Substitutions in a minibinder against a Paracoccus invasion associated locus B family protein

The starting design was a 65-residue minibinder with three helices and an N-terminal tail, modelled against an invasion associated locus B family protein from Paracoccus. Every structure and binding outcome here was predicted by computer, not measured.

Target sequence: MRHVLISALFAVTLPLAVSAQEAPDTSTPSLTASTTATEVTNGQAFGDWTVRCEALGVNRTRCMLSQTITVRDSGALLADLLAFWTEDERQIMIAQAPVGVHLPSGFVLQAEGAPEEERMEFVWQACNGQICEAAALPEQADIDRLTAAERVLAGYRPSAGSEPTVFPISTDGLVEGLAALKPAAAAE

Starting binder: MKWEAPKSPGAYERLDAYKRAVATELIEHYKRERGLSDEEAERLLREQMAGMGFLELLSALEAAR

Folding the sequences together gives this model.
């Protein structure tokens, strides 16, 4: 006596299926129009600059050129230089240096022997417990002027009372790397 | 190399103009997403930017878009 109940079953036959379905051939369409490659990989070298990519969120990545300058004997950080494009196709340069810098004097790049008016001036934006960050929004002519020079010097004051620390940097690969990072022509 | 405070108004002006444009866009984002008044959104942005580096500011803009 007494019958009871059948319940519920799940018939979810969602095939994991065929995820590769729409891997269309995106390389084909504008082979002709693209003389500027935007395919770069994290760790790729352009002369003395290295590509560094970081995730910004789902399907968003920022790749930057990076050059790290250290004191020869100790390996202590002098500066880390970054160069990249915003989504708005503006060129940005960032300098990172150990905390304690004299903020009013900024960070500077200058072609050796060039007049003061031609130096690229960075403005300190923020410091955390270890690193201060300066930014510059150069025009293309400013970048071209530095890359045409045989030697470029960087400098900043490590503390308020200190003499400036001045050291050479390399622009080798900077133009090529920035071209490789440039955002593709406006997406259709 | 002689070293003194930056003398080029263009360096400051270009960077400052860009940061103001970013701030304007972020304020509109906060008003839209959080239902804030102008004053509330500006205060929120000021509080967040107080400890924010330029890369973090760019990341905030890109996330808002």
């Amino acid at each position: 006596m007494r019958h009871v109940l059948i319940s519920a079953l799940f018939a979810v036959t969602l095939p994991l299926a065929v995820s590769a379905q729409e891997a269309p051939d995106t390389s084909t369409p504008s082979l002709t129009a693209s003389t500027t490659a935007t395919e770069v990989t994290n760790g790729q070298a352009f002369g003395d600059w290295t590509v560094r990519c970081e995730a910004l969120g789902v399907n968003r990545t920022r790749c930057m050129l990076s050059q790290t300058i250290t004191v020869r004997d100790s390996g202590a950080l002098l500066a880390d230089l970054l160069a990249f494009w915003t989504e708005d196709e503006r060129q940005i340069m960032i300098a990172q240096a150990p905390v304690g810098v004299h903020l009013p004097s900024g960070f500077v790049l200058q072609a050796e022997g060039a007049p003061e008016e031609e130096r690229m001036e960075f403005v300190w934006q923020a410091c955390n417990g270890q690193i201060c960050e300066a930014a510059a929004l150069p025009e293309q002519a400013d970048i071209d002027r530095l890359t045409a020079a045989e030697r470029v010097l960087a400098g900043y004051r490590p503390s308020a009372g200190s003499e400036p620390t001045v050291f050479p940097i390399s622009t080798d690969g900077l133009v090529e790397g920035l071209a490789a990072l440039k955002p593709a022509a406006a997406a259709e | 190399m002689k070293w003194e405070a930056p003398k080029s108004p263009g360096a400051y002006e270009r960077l400052d103009a860009y940061k103001r444009a970013v701030a304007t866009e972020l304020i509109e984002h906060y008003k839209r997403e959080r239902g804030l008044s102008d004053e509330e959104a500006e205060r929120l942005l000021r509080e967040q930017m107080a400890g924010m580096g330029f890369l973090e500011l760019l990341s905030a803009l890109e996330a808002a878009r």

The binder's first and third helices lay across the target's strands. From helix 1, Tyr12 and Leu15 rested against target Val123, and Tyr18 against target Arg90 and Leu137. From helix 3, Phe54, Leu55 and Leu58 covered a patch that included target Phe84, Ile92 and Ile94. The C-terminal end formed salt bridges with target Arg62, Glu87 and Asp88, while the tail stretched toward target Gln110 and Arg157. Each step changed the incumbent, the best design at that point, and was compared with it.

1. The first step paired Trp3Ala with Tyr12Gln. Trp3 had lain against target Phe107, Val108, Gly155, Tyr156, Arg157 and Pro164, and Tyr12 against Val123. Predicted affinity was essentially unchanged, and the incumbent stayed. Gln12 still reached Val123, but Ala3 made no lasting contact, and the tail lost some neighbouring contacts too. Neither aromatic ring appeared essential in this design, however extensive the tryptophan's contacts looked.

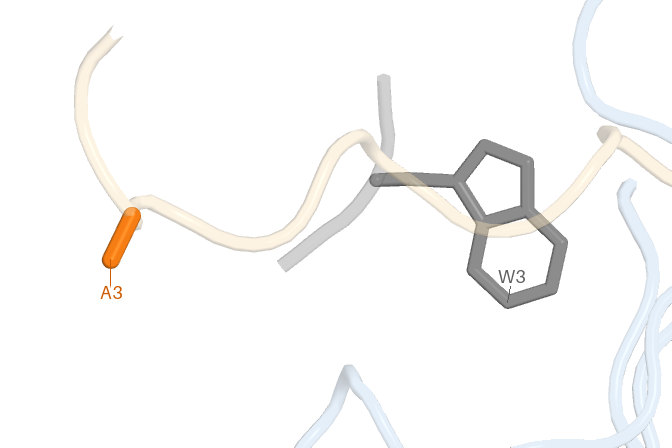
Trp3Ala with the old binder laid onto the new pose, the old side chain gray and the new one orange; target residues, blue in these close-ups, are too distant to appear here. The close-ups each come from a single predicted structure, whose polar contacts are dashed; only those that persist from model to model count as bonds in the text.

2. Ala11Met was tested with Arg65Tyr. Ala11 had only grazed target Glu121, whereas Arg65 had formed salt bridges with target Glu87 and Asp88. Predicted affinity decreased, so both were dropped. Met11 reached target Val123, Ala136 and Leu137, and Tyr65 leaned against Glu87 without a charge to offer it. The lost salt bridges may have outweighed the added nonpolar contact, though the two effects were not separated.

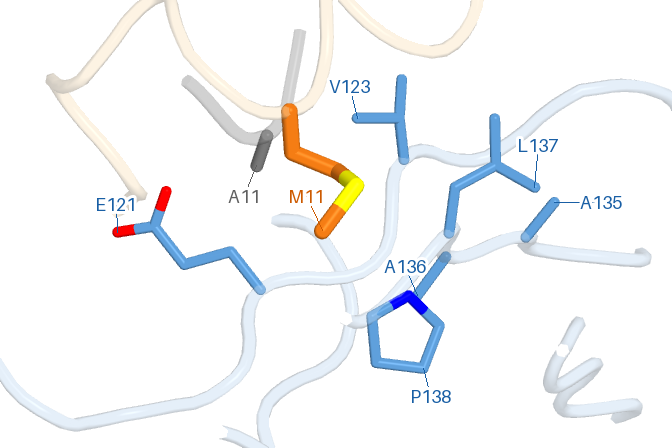
Ala11Met beside target Glu121, Val123, Ala136 and Leu137.

3. Tyr18Asn replaced a helix 1 ring that had rested against target Arg90 and Leu137. The result was a large decrease in predicted affinity, and the variant was discarded. It could not be placed reliably on the target. Asparagine is polar and much shorter than tyrosine, so it probably could not span the gap or cover the leucine and the arginine's aliphatic stem.

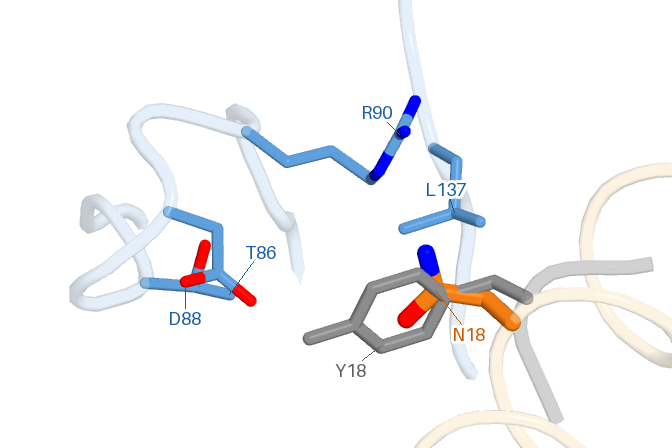
Tyr18Asn with target Thr86, Asp88, Arg90 and Leu137.

4. Phe54Tyr added a hydroxyl to a ring that had sat against target Ile92, Ile94 and Ala135, with its backbone hydrogen-bonded to target Glu133. Predicted affinity fell sharply, and the incumbent remained. No dependable binding pose emerged. In such a nonpolar spot, the hydroxyl probably lacked room or a hydrogen-bonding partner to compensate for its burial.

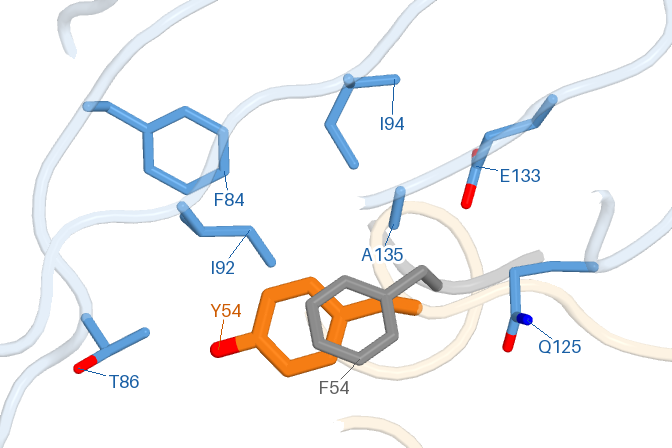
Phe54Tyr among target Phe84, Ile92, Ile94, Glu133 and Ala135.

5. Next came Leu55Arg. The leucine had touched target Phe84 and Ile94 and made a backbone hydrogen bond to Glu133. Predicted affinity held about level, and the substitution was not kept. Arg55 preserved both nonpolar contacts, added target Leu82, and formed salt bridges with target Glu54 and Glu133. Its long stem apparently stood in for leucine, while nearness to the positive target Arg62 may have offset the new pairings.

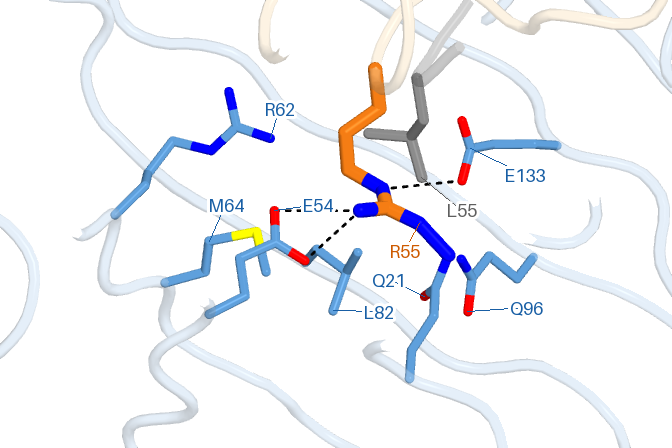
Leu55Arg near target Glu54, Arg62, Leu82 and Glu133.

6. Leu58Tyr changed a helix 3 residue that had lain against target Phe84 and Thr86. Predicted affinity increased, making this variant the incumbent. Tyr58 retained both contacts and added a hydrogen bond to the backbone of target Glu87. Elsewhere, binder Tyr18 settled against target Asp88, and binder Glu4 paired with target Arg157. Tyrosine likely suited this border between strand and loop because its ring covered nonpolar surface while its hydroxyl could reach a polar partner.

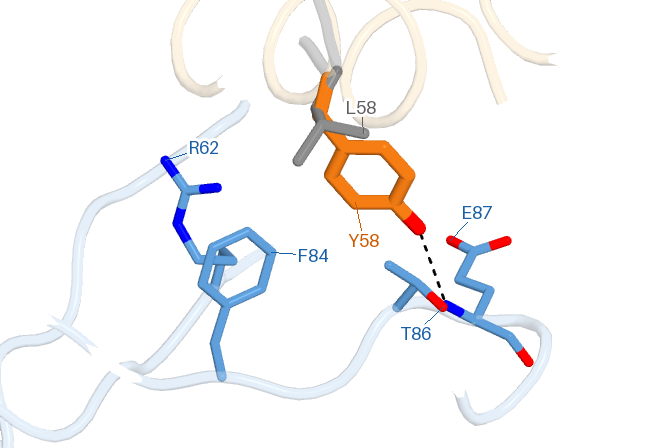
Leu58Tyr with target Arg62, Phe84, Thr86 and Glu87.

7. Gly53Arg put a long side chain in the loop just before helix 3, where glycine had brushed target Gln125, Ala126 and Glu133. Predicted affinity decreased steeply, and glycine was retained. Arg53 did form a salt bridge with Glu133, but binder Tyr18 lost its hold on target Asp88, and binder Glu4 parted from target Arg157. The turn may have needed glycine's small size or backbone freedom to seat the helices properly.

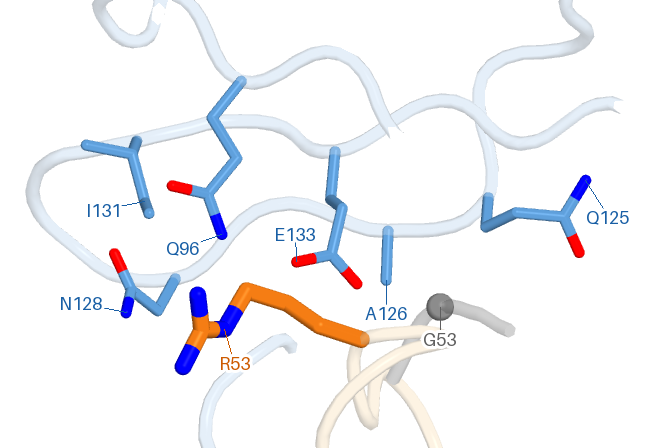
Gly53Arg near target Gln125, Ala126 and Glu133.

8. Lys2Phe and Glu4Asp both altered the tail. Lys2 had made only glancing contact with target Glu163 and Pro164, and Glu4 had held the salt bridge to Arg157. The pair brought an increase in predicted affinity and was carried forward. Asp4 kept the bridge with a shorter side chain, while Phe2 merely skimmed Pro164. These nearly unchanged contacts did not explain the gain, and neither substitution could be credited alone.

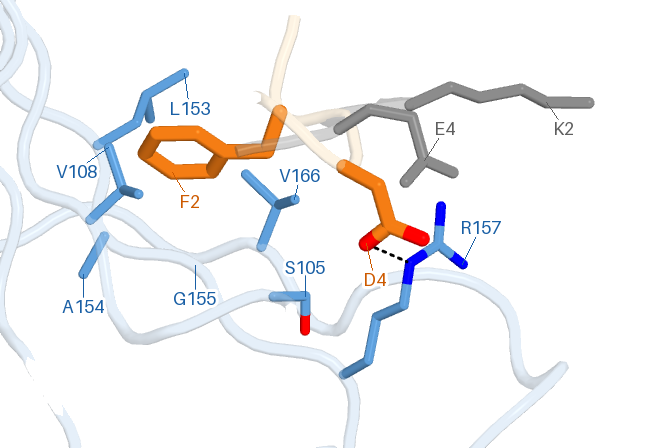
Lys2Phe and Glu4Asp, with the old binder laid onto the new pose, near target Val108, Leu153, Arg157 and Val166.

9. Lys7Arg was combined with Leu15Ser. By now Lys7 lay only loosely near target Pro104, Glu121 and Val123, while Leu15 sat against Val123 and Ala135. Predicted affinity dropped a long way, and neither was adopted. The modelling found no trustworthy arrangement for the complex. Stripping a nonpolar contact from helix 1 was a plausible cause, although the bulkier arginine could also have contributed.

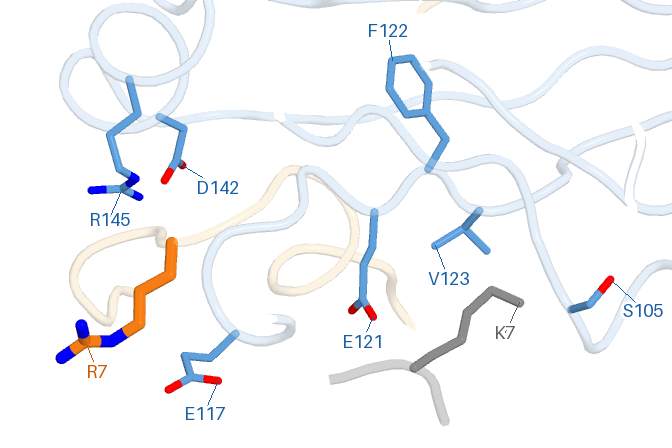
Lys7Arg, with the variant laid onto the earlier design's pose, near target Ser105, Glu121, Phe122 and Val123.

10. This step made Glu56Val and Tyr58Ile. Glu56 had been close to the like-charged target Glu133, and Tyr58 had contacted Phe84, Thr86 and the Glu87 backbone. A large decrease in predicted affinity left the incumbent in place. Val56 had no steady partner, Ile58 touched target Ile92 instead of the tyrosine's partners, and binder Tyr18 lost Asp88. Given step 6, losing the tyrosine probably mattered, though two β-branched residues might also have weakened the helix.

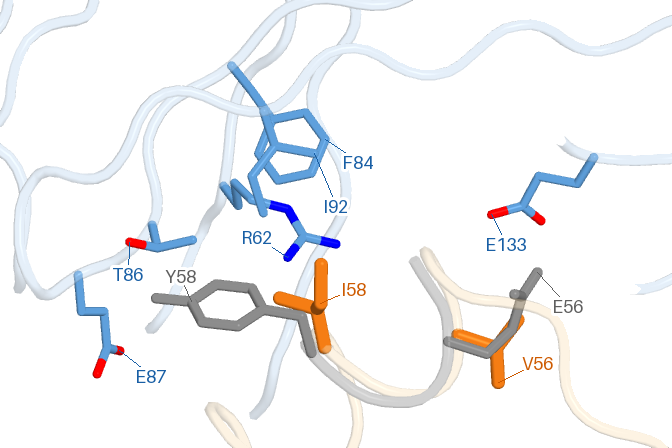
Tyr58Ile and Glu56Val with target Phe84, Thr86, Glu87, Ile92 and Glu133.

11. Arg14Met accompanied Glu62Ala. Arg14 had been in light contact with target Leu137, Glu139 and Asp142. Binder Glu62 had touched target Leu56, made a backbone hydrogen bond with Arg60 and paired with target Arg62, despite lying near the acidic Glu87. Predicted affinity decreased greatly, and the pair was rejected. The binder's position became uncertain. Each substitution removed a charge facing an opposite one, and the established salt bridge to Arg62 seemed the likelier loss to matter.

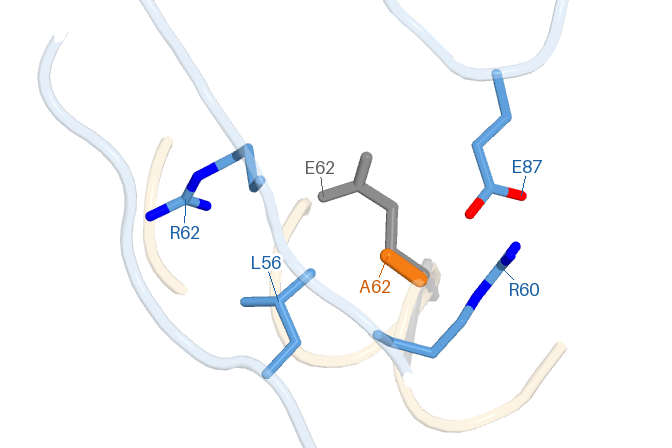
Glu62Ala beside target Leu56, Arg60, Arg62 and Glu87.

12. Lys7Val and Gly51Ser changed two residues with marginal contacts, Lys7 near target Pro104, Glu121 and Val123, and Gly51 near target Ala126 and Cys127. Predicted affinity was much lower, so the incumbent stood. There was no reliable pose to inspect, and the old contacts explained little. Gly51, in helix 2, may have left no room for a side chain. Lys7 may also have mattered, since both variants replacing it fared badly, but it was never changed alone.

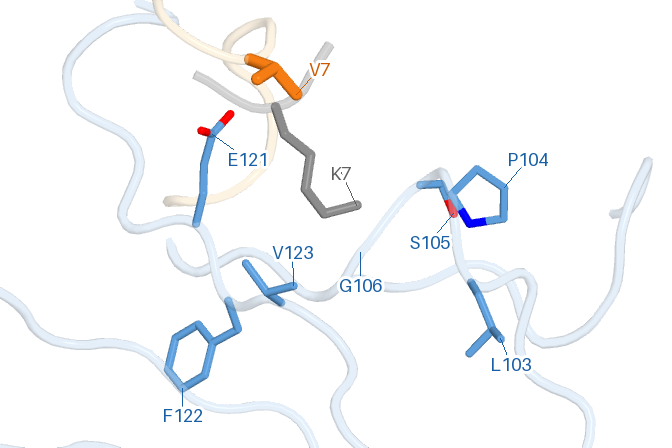
Lys7Val, with the variant laid onto the earlier design's pose, near target Pro104, Ser105, Glu121 and Val123.

13. Pro6Ala was tried with Arg65Lys. Pro6 had skirted target Glu116 and Glu121, while Arg65 had lain against Glu87 and formed a salt bridge with it. Predicted affinity went down, and both were set aside. Ala6 remained peripheral, and Lys65 kept the bridge but lost the close packing. Arginine's broad guanidinium group may have fitted better, consistent with step 2, or removing proline may have loosened the tail.

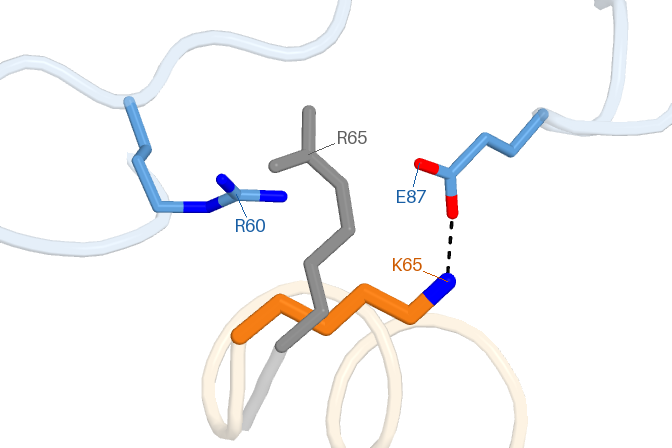
Arg65Lys with target Arg60 and Glu87.

14. Tyr12Arg came with Glu62Asp. Tyr12 had contacted target Val123, and binder Glu62 had engaged target Leu56, Arg60 and Arg62. Predicted affinity decreased markedly, and the incumbent was kept. The binder shifted on the target. Arg12 still touched Val123, but Asp62 formed its salt bridge with Arg60 instead of Arg62, and binder Tyr18 and Lys19 lost contacts with target Asp88 and Gln125. The shorter acid may have pulled the binder out of register, though the new charge at position 12 could share responsibility.

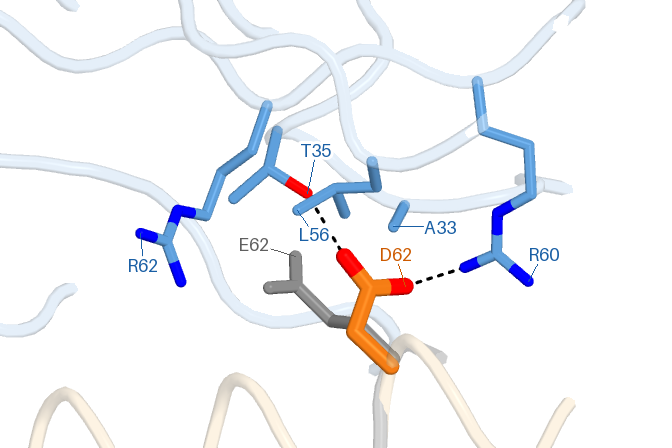
Glu62Asp, with the old binder laid onto the new pose, near target Leu56, Arg60 and Arg62.

15. Trp3Ile was paired with Gln48Met. In the incumbent, Trp3 had left its starting site and only brushed target Arg119, and Gln48 in helix 2 had no regular target contact. Predicted affinity rose, and both substitutions were kept. Ile3 nestled against target Ser105, Gly155, Tyr156 and Pro164. Binder Met1 gained target Val108 and Ala154, and the Phe2 backbone hydrogen-bonded to target Gln110. A compact nonpolar residue may have helped the tail settle, although Met48, still without a target partner, could have acted through the binder's fold.

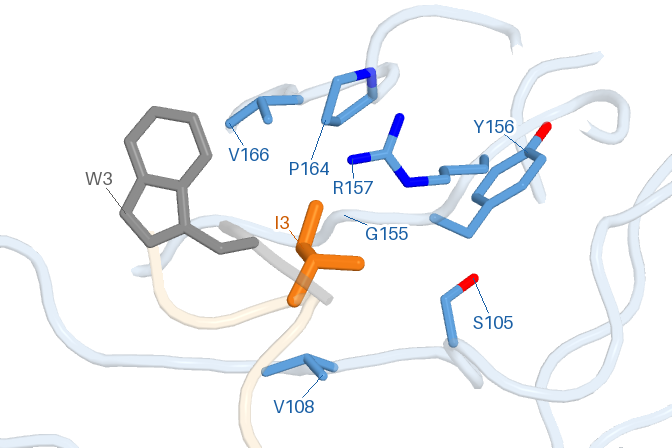
Trp3Ile among target Ser105, Gly155, Tyr156 and Pro164.

The design from step 15 was the best overall, carrying Lys2Phe, Trp3Ile, Glu4Asp, Gln48Met and Leu58Tyr. Its predicted affinity was far higher than the starting design's, and its interface was modelled with confidence.

Final binder: MFIDAPKSPGAYERLDAYKRAVATELIEHYKRERGLSDEEAERLLREMMAGMGFLELYSALEAAR

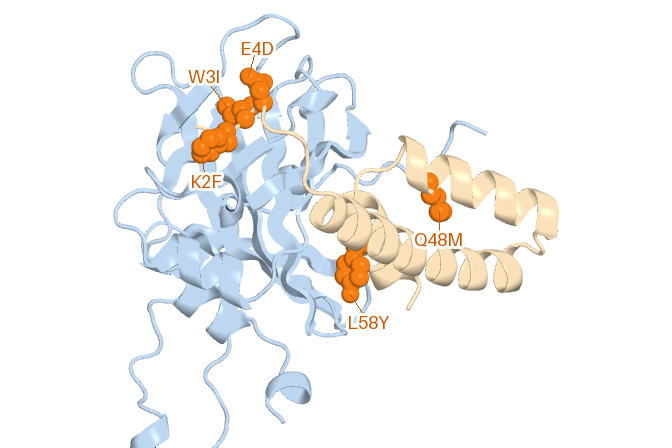
The final complex, with the target pale blue, the binder pale orange and side chains that differ from the start shown as orange spheres.

On this target, the predictions favored three binder aromatics with distinct jobs: Phe54 against target Ile92, Tyr18 spanning target Leu137 and Arg90 while hydrogen-bonding to Thr86 and Asp88, and Tyr58 covering target Phe84 while reaching the Glu87 backbone. These had the firmest support, each coming from a single substitution. Position 55 accepted leucine or arginine, and position 12 tolerated glutamine in one paired change.

Paired substitutions suggested, less firmly, keeping binder Leu15 against target Val123 and Ala135, a full-length glutamate at binder position 62 for target Arg62, and Arg65 for target Glu87. The favored tail had nonpolar residues at positions 1 to 3, followed by an acid facing target Arg157.

The predictions argued against a hydroxyl on Phe54, a short polar residue at position 18 and arginine in place of Gly53, and they gave reason for caution with Lys7 and Gly51. An extra salt bridge did not by itself raise predicted affinity, so the favored binder fitted the nonpolar strand surface first and kept its polar partnerships around the edges intact.